A walk-through of binder substitutions on a DUF3850 domain

The binder in this walk-through is a minibinder of 88 residues, laid against one face of a DUF3850 domain-containing protein (the chain shown may be one domain of it). That face is mostly greasy and aromatic, built from strands, short helical stretches and loops, with several charged residues around it. The structures and the verdicts alike were computed, with each change judged by how a structure prediction model scored the interface, and nothing was measured in a laboratory.

Target sequence: MKTVTKKIDTIWFENILAGRKKFELRLADFDIAEGDILRLEEWVGDGAERKFTGRYLEKQITYLRKIDLKDWVNKQPELLDKGMYVLQFE

Starting binder sequence: GKKRKFPMETDAEPDLEKENGKYYAVFDVVLLGKDLETGEEYLFHAEMPLLLKEKSLDRDNPEVQKEIKENRKLAKTILKKIFLKVMN

Structure prediction before any mutation:
């Protein structure tokens, strides 16, 4: 079991906090598995002004699927190469 | 399984970003559905940075506008297909 940290904007942080958002969809360019902890840090601002607010959520991944996009994208090389994670938590 | 109706709404304009010499339109794509038996709502959101061939952050550039239109359609298609794959 490991913890993977990712940044999230306030609006989606609030939706997770409220229980309205139970999935994260991310480019599959990192290692994560069912049972791992997703630490979502709330970040605000743009560019050099972007900073951590001090709020975070830790969610255990209860369902994980890696979606291969090779049949759906042909002009987006990173999506073609990596695919996307679907990460469900409670 | 049973099919559920999930409305899909058109998003706001994407942010234009440059990273490592590559140019992106970054889309926030949202799909909200409801399980008609339980009333449970499902919020699907993805931030999708989609590559621009035109190396410009100028939203008024006609080629950038054309690519934004194409990439918006792709982003919505990807989210819808991911959703259907997960729910089936």
């Amino acid at each position: 079991m490991k913890t993977v940290t990712k940044k999230i904007d306030t609006i989606w942080f609030e939706n997770i906090l409220a229980g309205r958002k139970k999935f994260e969809l991310r480019l599959a360019d990192f290692d994560i598995a069912e049972g791992d902890i997703l630490r979502l840090e709330e970040w605000v601002g743009d560019g050099a002004e972007r900073k951590f607010t001090g709020r975070y959520l830790e969610k255990q991944i209860t369902y994980l699927r890696k979606i291969d996009l090779k049949d759906w994208v042909n002009k987006q090389p990173e999506l073609l190469d990596k695919g996307m994670y679907v990460l469900q938590f409670e | 399984g049973k099919k559920r109706k999930f409305p899909m709404e058109t998003d706001a304009e994407p942010d234009l970003e440059k990273e490592n010499g590559k140019y992106y339109a970054v889309f926030d794509v949202v799909l909200l559905g409801k399980d008609l038996e339980t009333g449970e709502e499902y919020l699907f959101h993805a931030e999708m940075p989609l590559l621009l061939k035109e190396k410009s952050l100028d939203r008024d550039n006609p080629e950038v506008q054309k690519e934004i239109k194409e990439n918006r359609k792709l982003a919505k298609t990807i989210l819808k297909k991911i959703f259907l794959k997960v729910m089936n």

The target's surface can be read as three neighboring areas. One holds Trp12 and Asn15 on a helix, with Arg20 and Lys21 in a loop beside them. The second is a strand surface with Phe23, Leu25, Ile67, Met84 and Val86. The third is made of loop and helix residues: Trp72, Val73, Gln76, Pro77 and Leu79. In the starting model, the binder's third strand (residues 43 to 51) ran across all three areas, while its helix (residues 74 to 86) covered the strands and Trp72. At each step, substitutions were made in the best sequence so far, called the parent sequence.

Step 1 combined two substitutions on the binder's third strand, Leu43Arg and Phe44Met. Leu43 had packed against the target's Trp12, Asn15 and Lys21, and Phe44 against its Phe23. The pair was predicted to diminish binding severely, so the parent sequence stayed as it was. The model could not place the complex with confidence, so no new contacts can be read. One likely problem is that Arg43 brought a positive charge close to the target's Lys21.

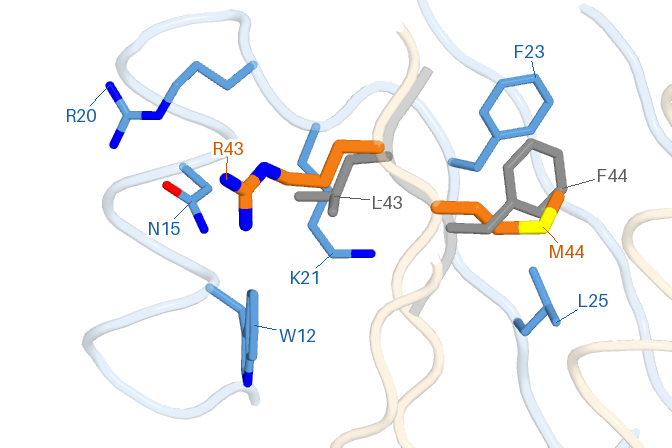
Leu43Arg and Phe44Met near the target's Trp12, Lys21 and Phe23, with the old side chains in gray, the new ones in orange and the target's residues in blue. Only one of the repeated predictions is pictured each time, with dashes for its possible hydrogen bonds; some don't hold up in repeat predictions, and the text doesn't count them.

Step 2 turned to the binder's helix with Asn71Ser and Lys81Ser. Asn71 had only grazed the target's Gln76, whereas Lys81 had lain against its Trp72. By the score the result was far inferior, and both substitutions were dropped. Again the predicted arrangement was too uncertain to interpret. Serine is much shorter than lysine, so lost cover over Trp72 may have contributed, though the two changes were not separated.

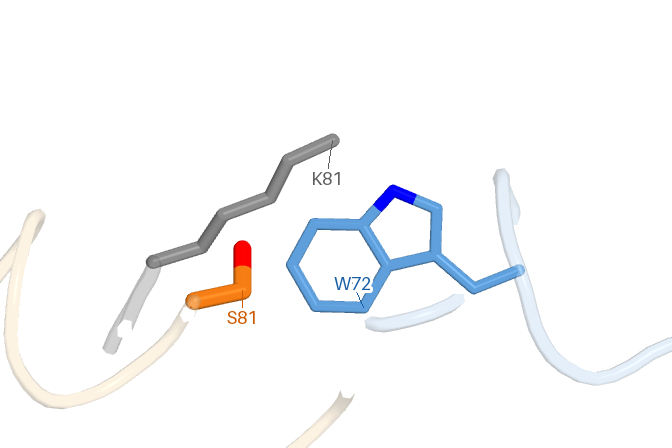
Lys81Ser beside the target's Trp72.

Step 3 paired Leu43Phe with Leu51His, both on the third strand. Leu43 had the contacts described above; Leu51 packed on the target's Pro77, and its backbone hydrogen-bonded to Gln76. Predicted binding fell sharply, and the parent sequence was kept. With no trustworthy pose, the contacts cannot say which change did the harm. A polar histidine was perhaps a poor replacement for leucine against Pro77.

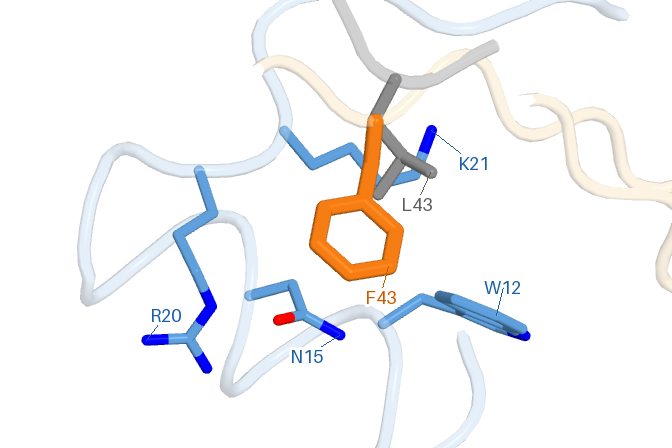
Leu43Phe near the target's Trp12, Asn15, Arg20 and Lys21.

Step 4 was a single substitution, Lys18Glu, on the binder's first strand. Lys18 had no steady contact with the target. The score hardly moved, and the parent sequence was retained. Glu18 made no steady contact either, so even a full reversal of charge probably mattered little this far from the interface.

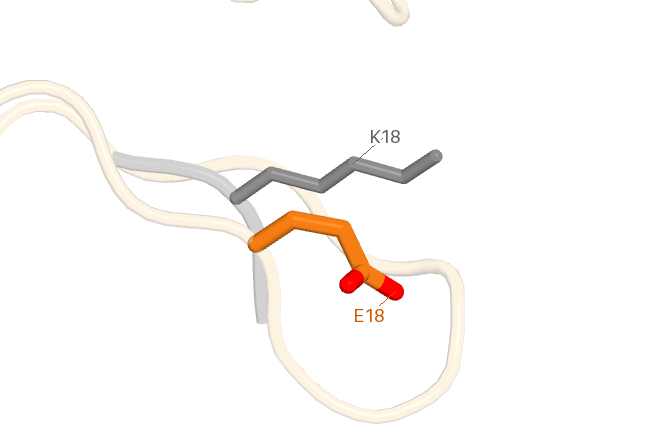
Lys18Glu on the binder's first strand, with no target residue close enough to be drawn.

Step 5 joined Leu43Tyr on the third strand to Lys85Leu on the helix. Leu43 still touched Trp12, Asn15 and Lys21. Lys85 packed on the target's Ile67 and Trp72 and hydrogen-bonded to Arg65 through its backbone, but its positive charge sat near that same arginine. The pair was predicted to boost binding, and it became the new parent sequence. Tyr43 kept Trp12 and Asn15, exchanged Lys21 for Arg20, and paired with Arg20 backbone to backbone. Leu85 kept all of its predecessor's favorable contacts while removing the like charge, which may have helped. The two effects were not separated here.

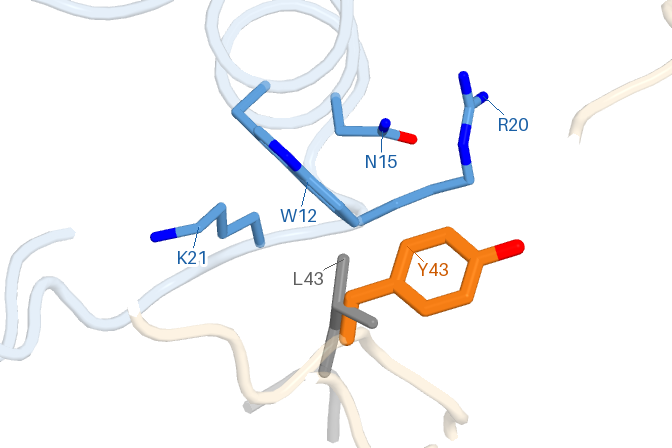
Leu43Tyr near the target's Trp12, Asn15, Arg20 and Lys21.

Step 6 tested Tyr42Asp, next door on the third strand. In the new parent sequence, Tyr42 packed on the target's Phe23. This one change was predicted to diminish binding drastically, and it was not kept. No reliable pose remained from which to read Asp42's surroundings. A small, charged side chain is a poor partner for an aromatic ring, which probably counted against it.

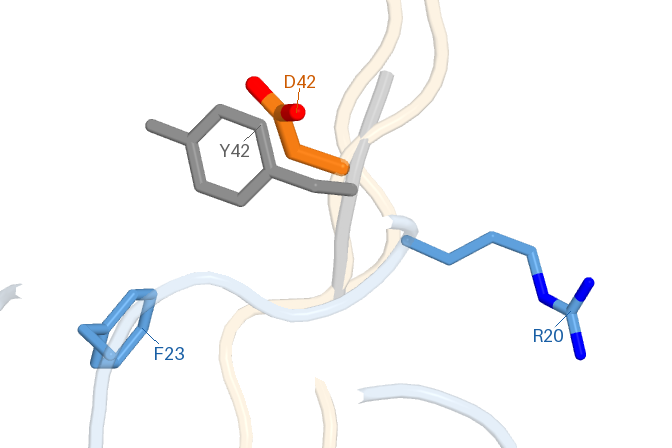
Tyr42Asp near the target's Arg20 and Phe23.

Step 7 made two positions greasier or bulkier: Ala46Val on the third strand and Lys81Ile on the helix. Ala46 had rested on the target's Leu25, and Lys81 on its Trp72. The outcome was far inferior by the score, leaving the parent sequence unchanged. The model gave no dependable contacts for either new residue. Valine's extra bulk may have been hard to fit at position 46, but with both changes made together the blame cannot be assigned.

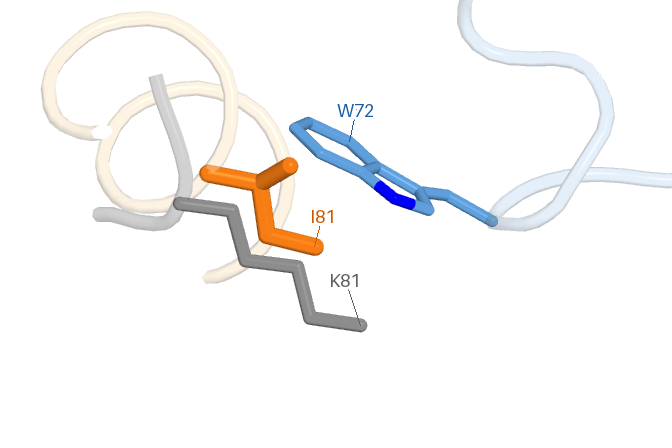
Lys81Ile beside the target's Trp72, with the variant laid onto the earlier design's pose.

Step 8 brought together Asp15Ser, Tyr43Leu and Phe44Trp. Asp15 had no steady contact with the target. Tyr43 touched Trp12, Asn15 and Arg20, and Phe44 now packed on both Phe23 and Leu25. The combination was predicted to diminish binding, and the parent sequence stood. Leu43 regained Lys21 and kept the backbone pairing with Arg20, while Trp44 held both of its predecessor's contacts. Elsewhere, the binder's Tyr42 and Val86 lost their packing on Phe23. That loss may explain the drop, though it cannot be pinned on one substitution.

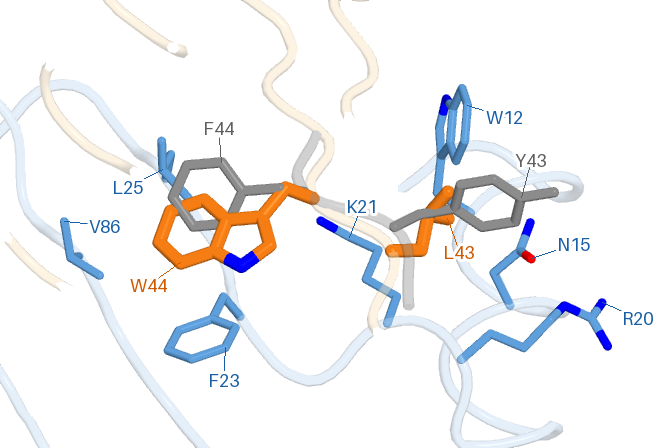
Tyr43Leu and Phe44Trp near the target's Trp12, Arg20, Lys21, Phe23 and Leu25.

Step 9 isolated position 44 with Phe44Tyr, which adds only a hydroxyl group to the ring. Phe44 had packed on the target's Phe23 and Leu25. For so small a change, the predicted loss of binding was large, and phenylalanine stayed. Tyr44 still met Phe23 but no longer Leu25, and Tyr42 also lost Phe23. New salt bridges, from the binder's Glu17 to the target's Arg50 and from the binder's Lys22 to the target's Glu78, did not make up for it. The likely reason is that a polar hydroxyl suits this greasy spot badly.

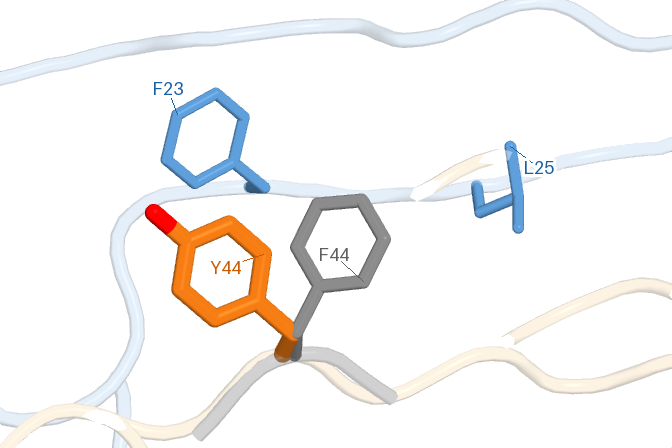
Phe44Tyr near the target's Phe23 and Leu25.

Step 10 combined Phe6Val on the first strand with Tyr43Ala and Phe44Arg on the third. Phe6 had no steady target contact; Tyr43 and Phe44 had the contacts already described. Predicted binding collapsed, and none of the three was carried forward. The complex could not be modelled confidently. Arginine's charge in place of an aromatic ring beside Phe23 and Leu25 was probably unfavorable, and alanine also left much less side chain facing Trp12.

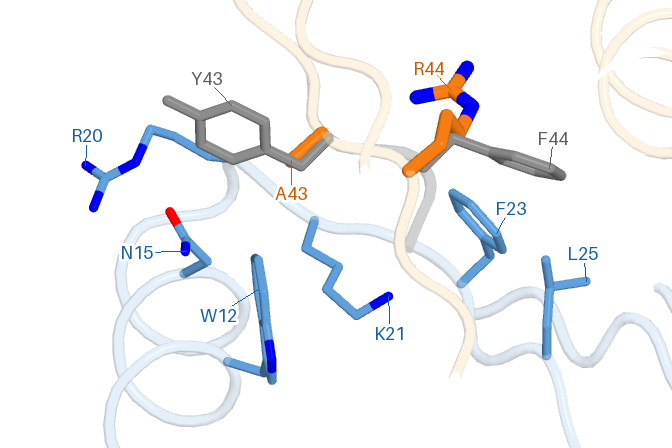
Tyr43Ala and Phe44Arg near the target's Trp12, Arg20, Phe23 and Leu25.

Step 11 changed Met48Glu on the third strand, and Ile78Val and Leu85Tyr on the helix. Met48 had packed on the target's Met84, Ile78 on Val73, and Leu85 on Ile67 and Trp72. The trio was far inferior by the score, and the parent sequence was kept. There was no pose firm enough to show new contacts. A negative charge facing the greasy Met84 is one plausible cause, but the three changes were never tested apart.

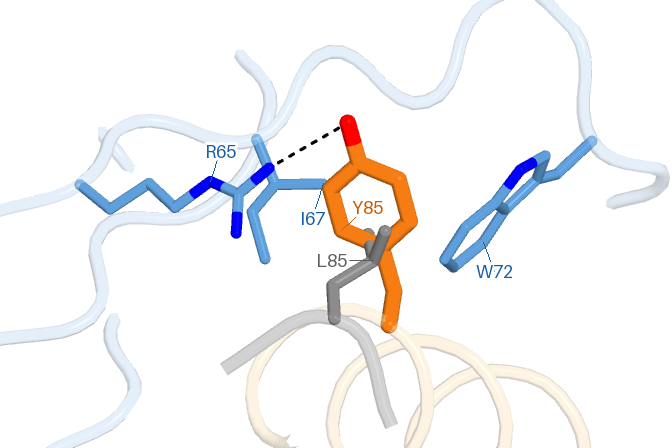
Leu85Tyr near the target's Arg65, Ile67 and Trp72.

Step 12 tried His45Gln alone, on the third strand. His45 had hydrogen-bonded to the target's Trp12 and packed on Trp12 and Lys21. The substitution was predicted to boost binding, and it entered the parent sequence. Gln45 kept both packing contacts and hydrogen-bonded to Lys21 instead of Trp12. Around it, the binder's Lys22 formed a salt bridge with the target's Glu78, Tyr24 packed on Glu78, and Asp28 hydrogen-bonded to Trp12. A neutral, polar side chain probably sits comfortably beside a lysine.

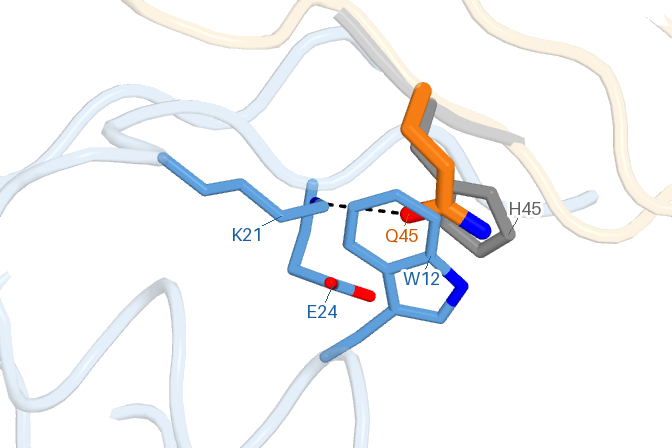
His45Gln near the target's Trp12, Lys21 and Glu24.

Step 13 tested Tyr43Leu by itself. Tyr43 had packed on Trp12, Asn15 and Arg20 and paired with the Arg20 backbone. The score stayed about level, so the tyrosine was kept. Leu43 touched Trp12, Asn15 and Lys21, without the backbone pairing, and the salt bridge between the binder's Lys22 and the target's Glu78 disappeared. Both side chains offer greasy surface to Trp12, which may be why they came out nearly equal.

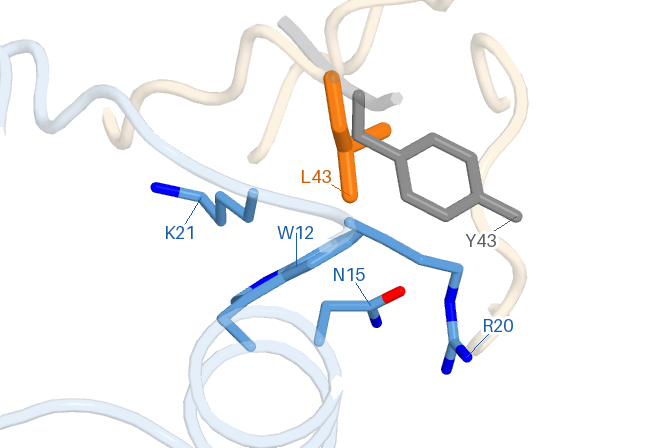
Tyr43Leu near the target's Trp12, Asn15, Arg20 and Lys21.

Step 14 replaced three neighbors at once: Tyr42Lys, Tyr43Phe and Phe44Pro. Tyr42 now only brushed the target's Arg20, while Tyr43 and Phe44 held their usual contacts. The triple change was predicted to diminish binding very strongly, and it was discarded. Its placement on the target was too doubtful to describe. Proline lacks the aromatic ring that had covered Phe23 and Leu25, a likely part of the loss.

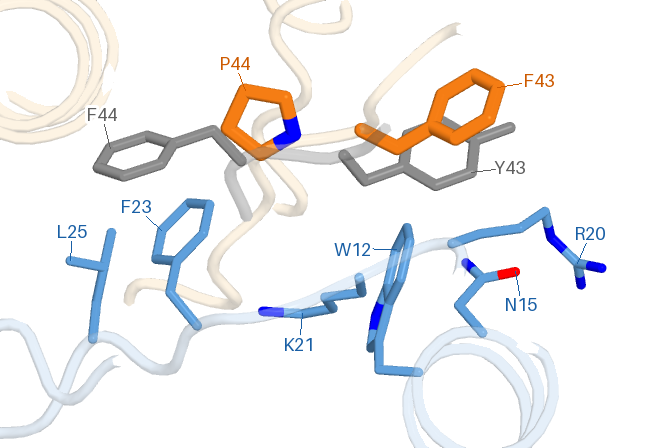
Tyr43Phe and Phe44Pro near the target's Trp12, Arg20, Phe23 and Leu25.

Step 15 joined Pro7Ala on the first strand to Tyr43Leu and Leu50Phe on the third. Pro7 had no steady target contact, Tyr43 was as before, and Leu50 packed on the target's Gln76 and Leu79. The combination was far superior by the score and became the parent sequence. Leu43 again met Trp12, Asn15 and Lys21, and Phe50 kept the contacts of the old leucine. This happened even though Lys22 lost its salt bridge to Glu78 and Asp28 its contacts with Trp12. Since Tyr43Leu alone had been neutral in the same parent sequence, the gain probably needed Leu50Phe, Pro7Ala or both. Phenylalanine's larger greasy surface is a reasonable guess.

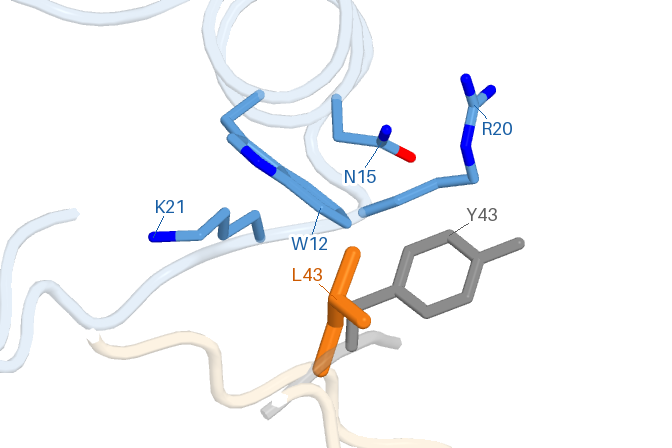
Tyr43Leu near the target's Trp12, Asn15, Arg20 and Lys21, in the design that also carries Pro7Ala and Leu50Phe.

Step 16 combined Phe44Trp, Lys53Met and Leu74Glu. Phe44 packed on Phe23 and Leu25, Lys53 in its loop had no steady contact, and Leu74 on the helix just reached the target's Trp72. Predicted binding was essentially unchanged, so the parent sequence was not replaced. Trp44 kept both contacts and added Val86, while Glu74 stayed at the fringe. Ile82 lost Met84, but Met48 gained it. Tryptophan is large and aromatic like phenylalanine, which may be why it was tolerated.

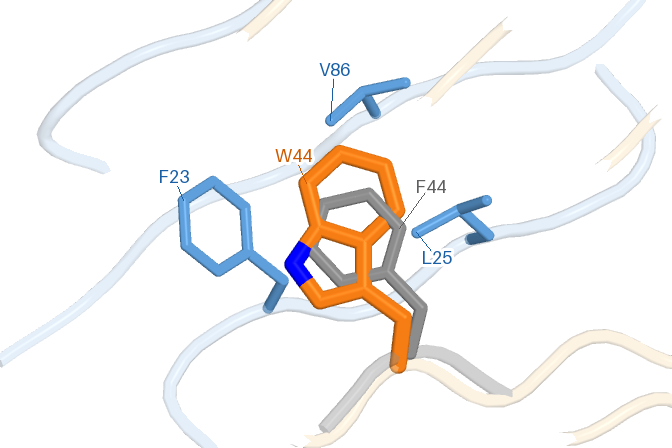
Phe44Trp near the target's Phe23, Leu25 and Val86.

Step 17 kept Phe44Trp and Leu74Glu but paired them with Asp28Glu on the second strand. Asp28 had only skimmed the target's Trp12. This version was inferior by the score and was set aside. Glu28 packed on and hydrogen-bonded to Trp12, and Glu74 packed on Val73 and Asn74 and hydrogen-bonded to the Asn74 backbone. Against those gains, Tyr24 lost its hydrogen bond to Glu78, and Met87 its packing on Phe23. The contacts alone do not settle why the balance was negative.

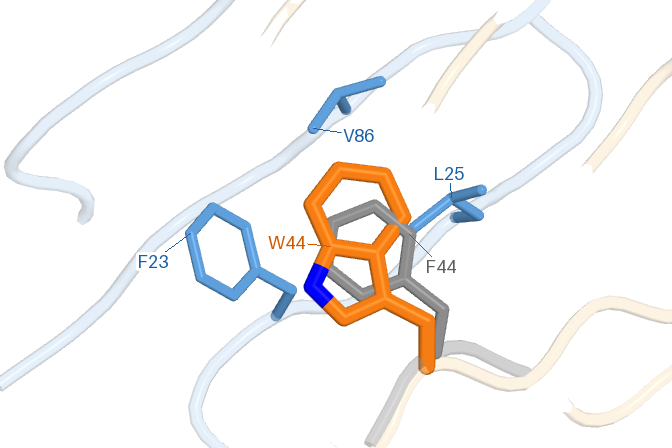
Phe44Trp near the target's Phe23, Leu25 and Val86, in the design that also carries Asp28Glu and Leu74Glu.

Step 18 paired Glu47Asp on the third strand with Lys53Met. Glu47 sat near the target's Asp9, a like charge, and Lys53 touched nothing steadily. The pair was predicted to diminish binding, and the parent sequence remained. Asp47 no longer came near Asp9, which should have helped by charge alone, but Tyr24 lost both its hydrogen bond to Glu78 and its packing there. Why this followed from such modest changes is not clear from the contacts.

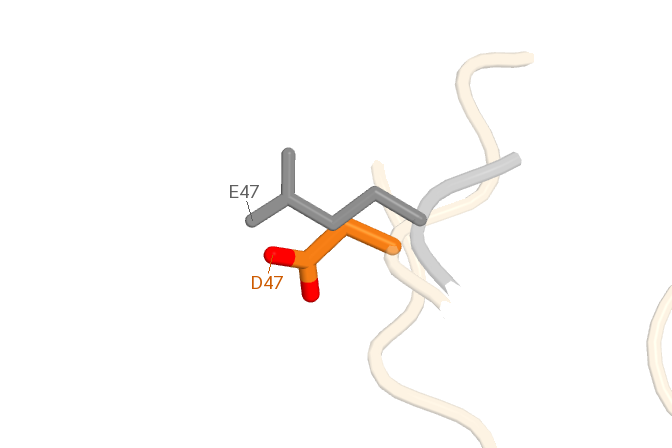
Glu47Asp on the binder's third strand, with no target residue close enough to be drawn.

The best design overall was therefore the one from step 15, predicted to be far superior to the starting sequence. It differs from the start by Pro7Ala, His45Gln, Leu50Phe and Lys85Leu; position 43 is leucine again.

Best binder sequence: GKKRKFAMETDAEPDLEKENGKYYAVFDVVLLGKDLETGEEYLFQAEMPFLLKEKSLDRDNPEVQKEIKENRKLAKTILKKIFLLVMN

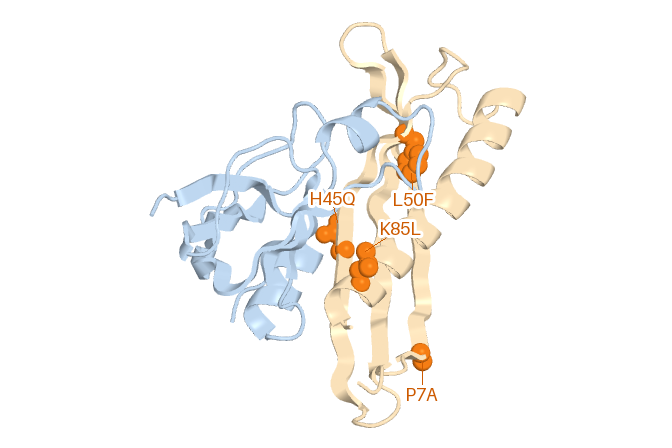
The whole final complex, with the target in pale blue, the binder in pale orange and the side chains that differ from the start as orange spheres.

What does this target want from a binder? The predictions favor a greasy third strand backed by a mostly greasy helix. Position 43 should offer leucine or tyrosine to Trp12 and Asn15; arginine, alanine and phenylalanine appeared there only in failed combinations. Position 44 needs a large, purely greasy aromatic for Phe23 and Leu25. Phenylalanine is the safest choice, tryptophan gave mixed results in combinations, and tyrosine was clearly unfavorable on its own. At position 45, neutral, polar glutamine suits the area around Trp12 and Lys21 better than histidine.

Phenylalanine at position 50, against Gln76 and Leu79, and leucine at position 85, near Arg65, both belong to the best design, but each arrived with other changes, so their separate worth is only likely. On the helix, Lys81 over Trp72 is best left alone, since both combinations that replaced it failed. The predictions also advise against aspartate at position 42, and give reason for caution about charge facing the greasy strands. Changes far from the interface, such as Lys18Glu, offer little.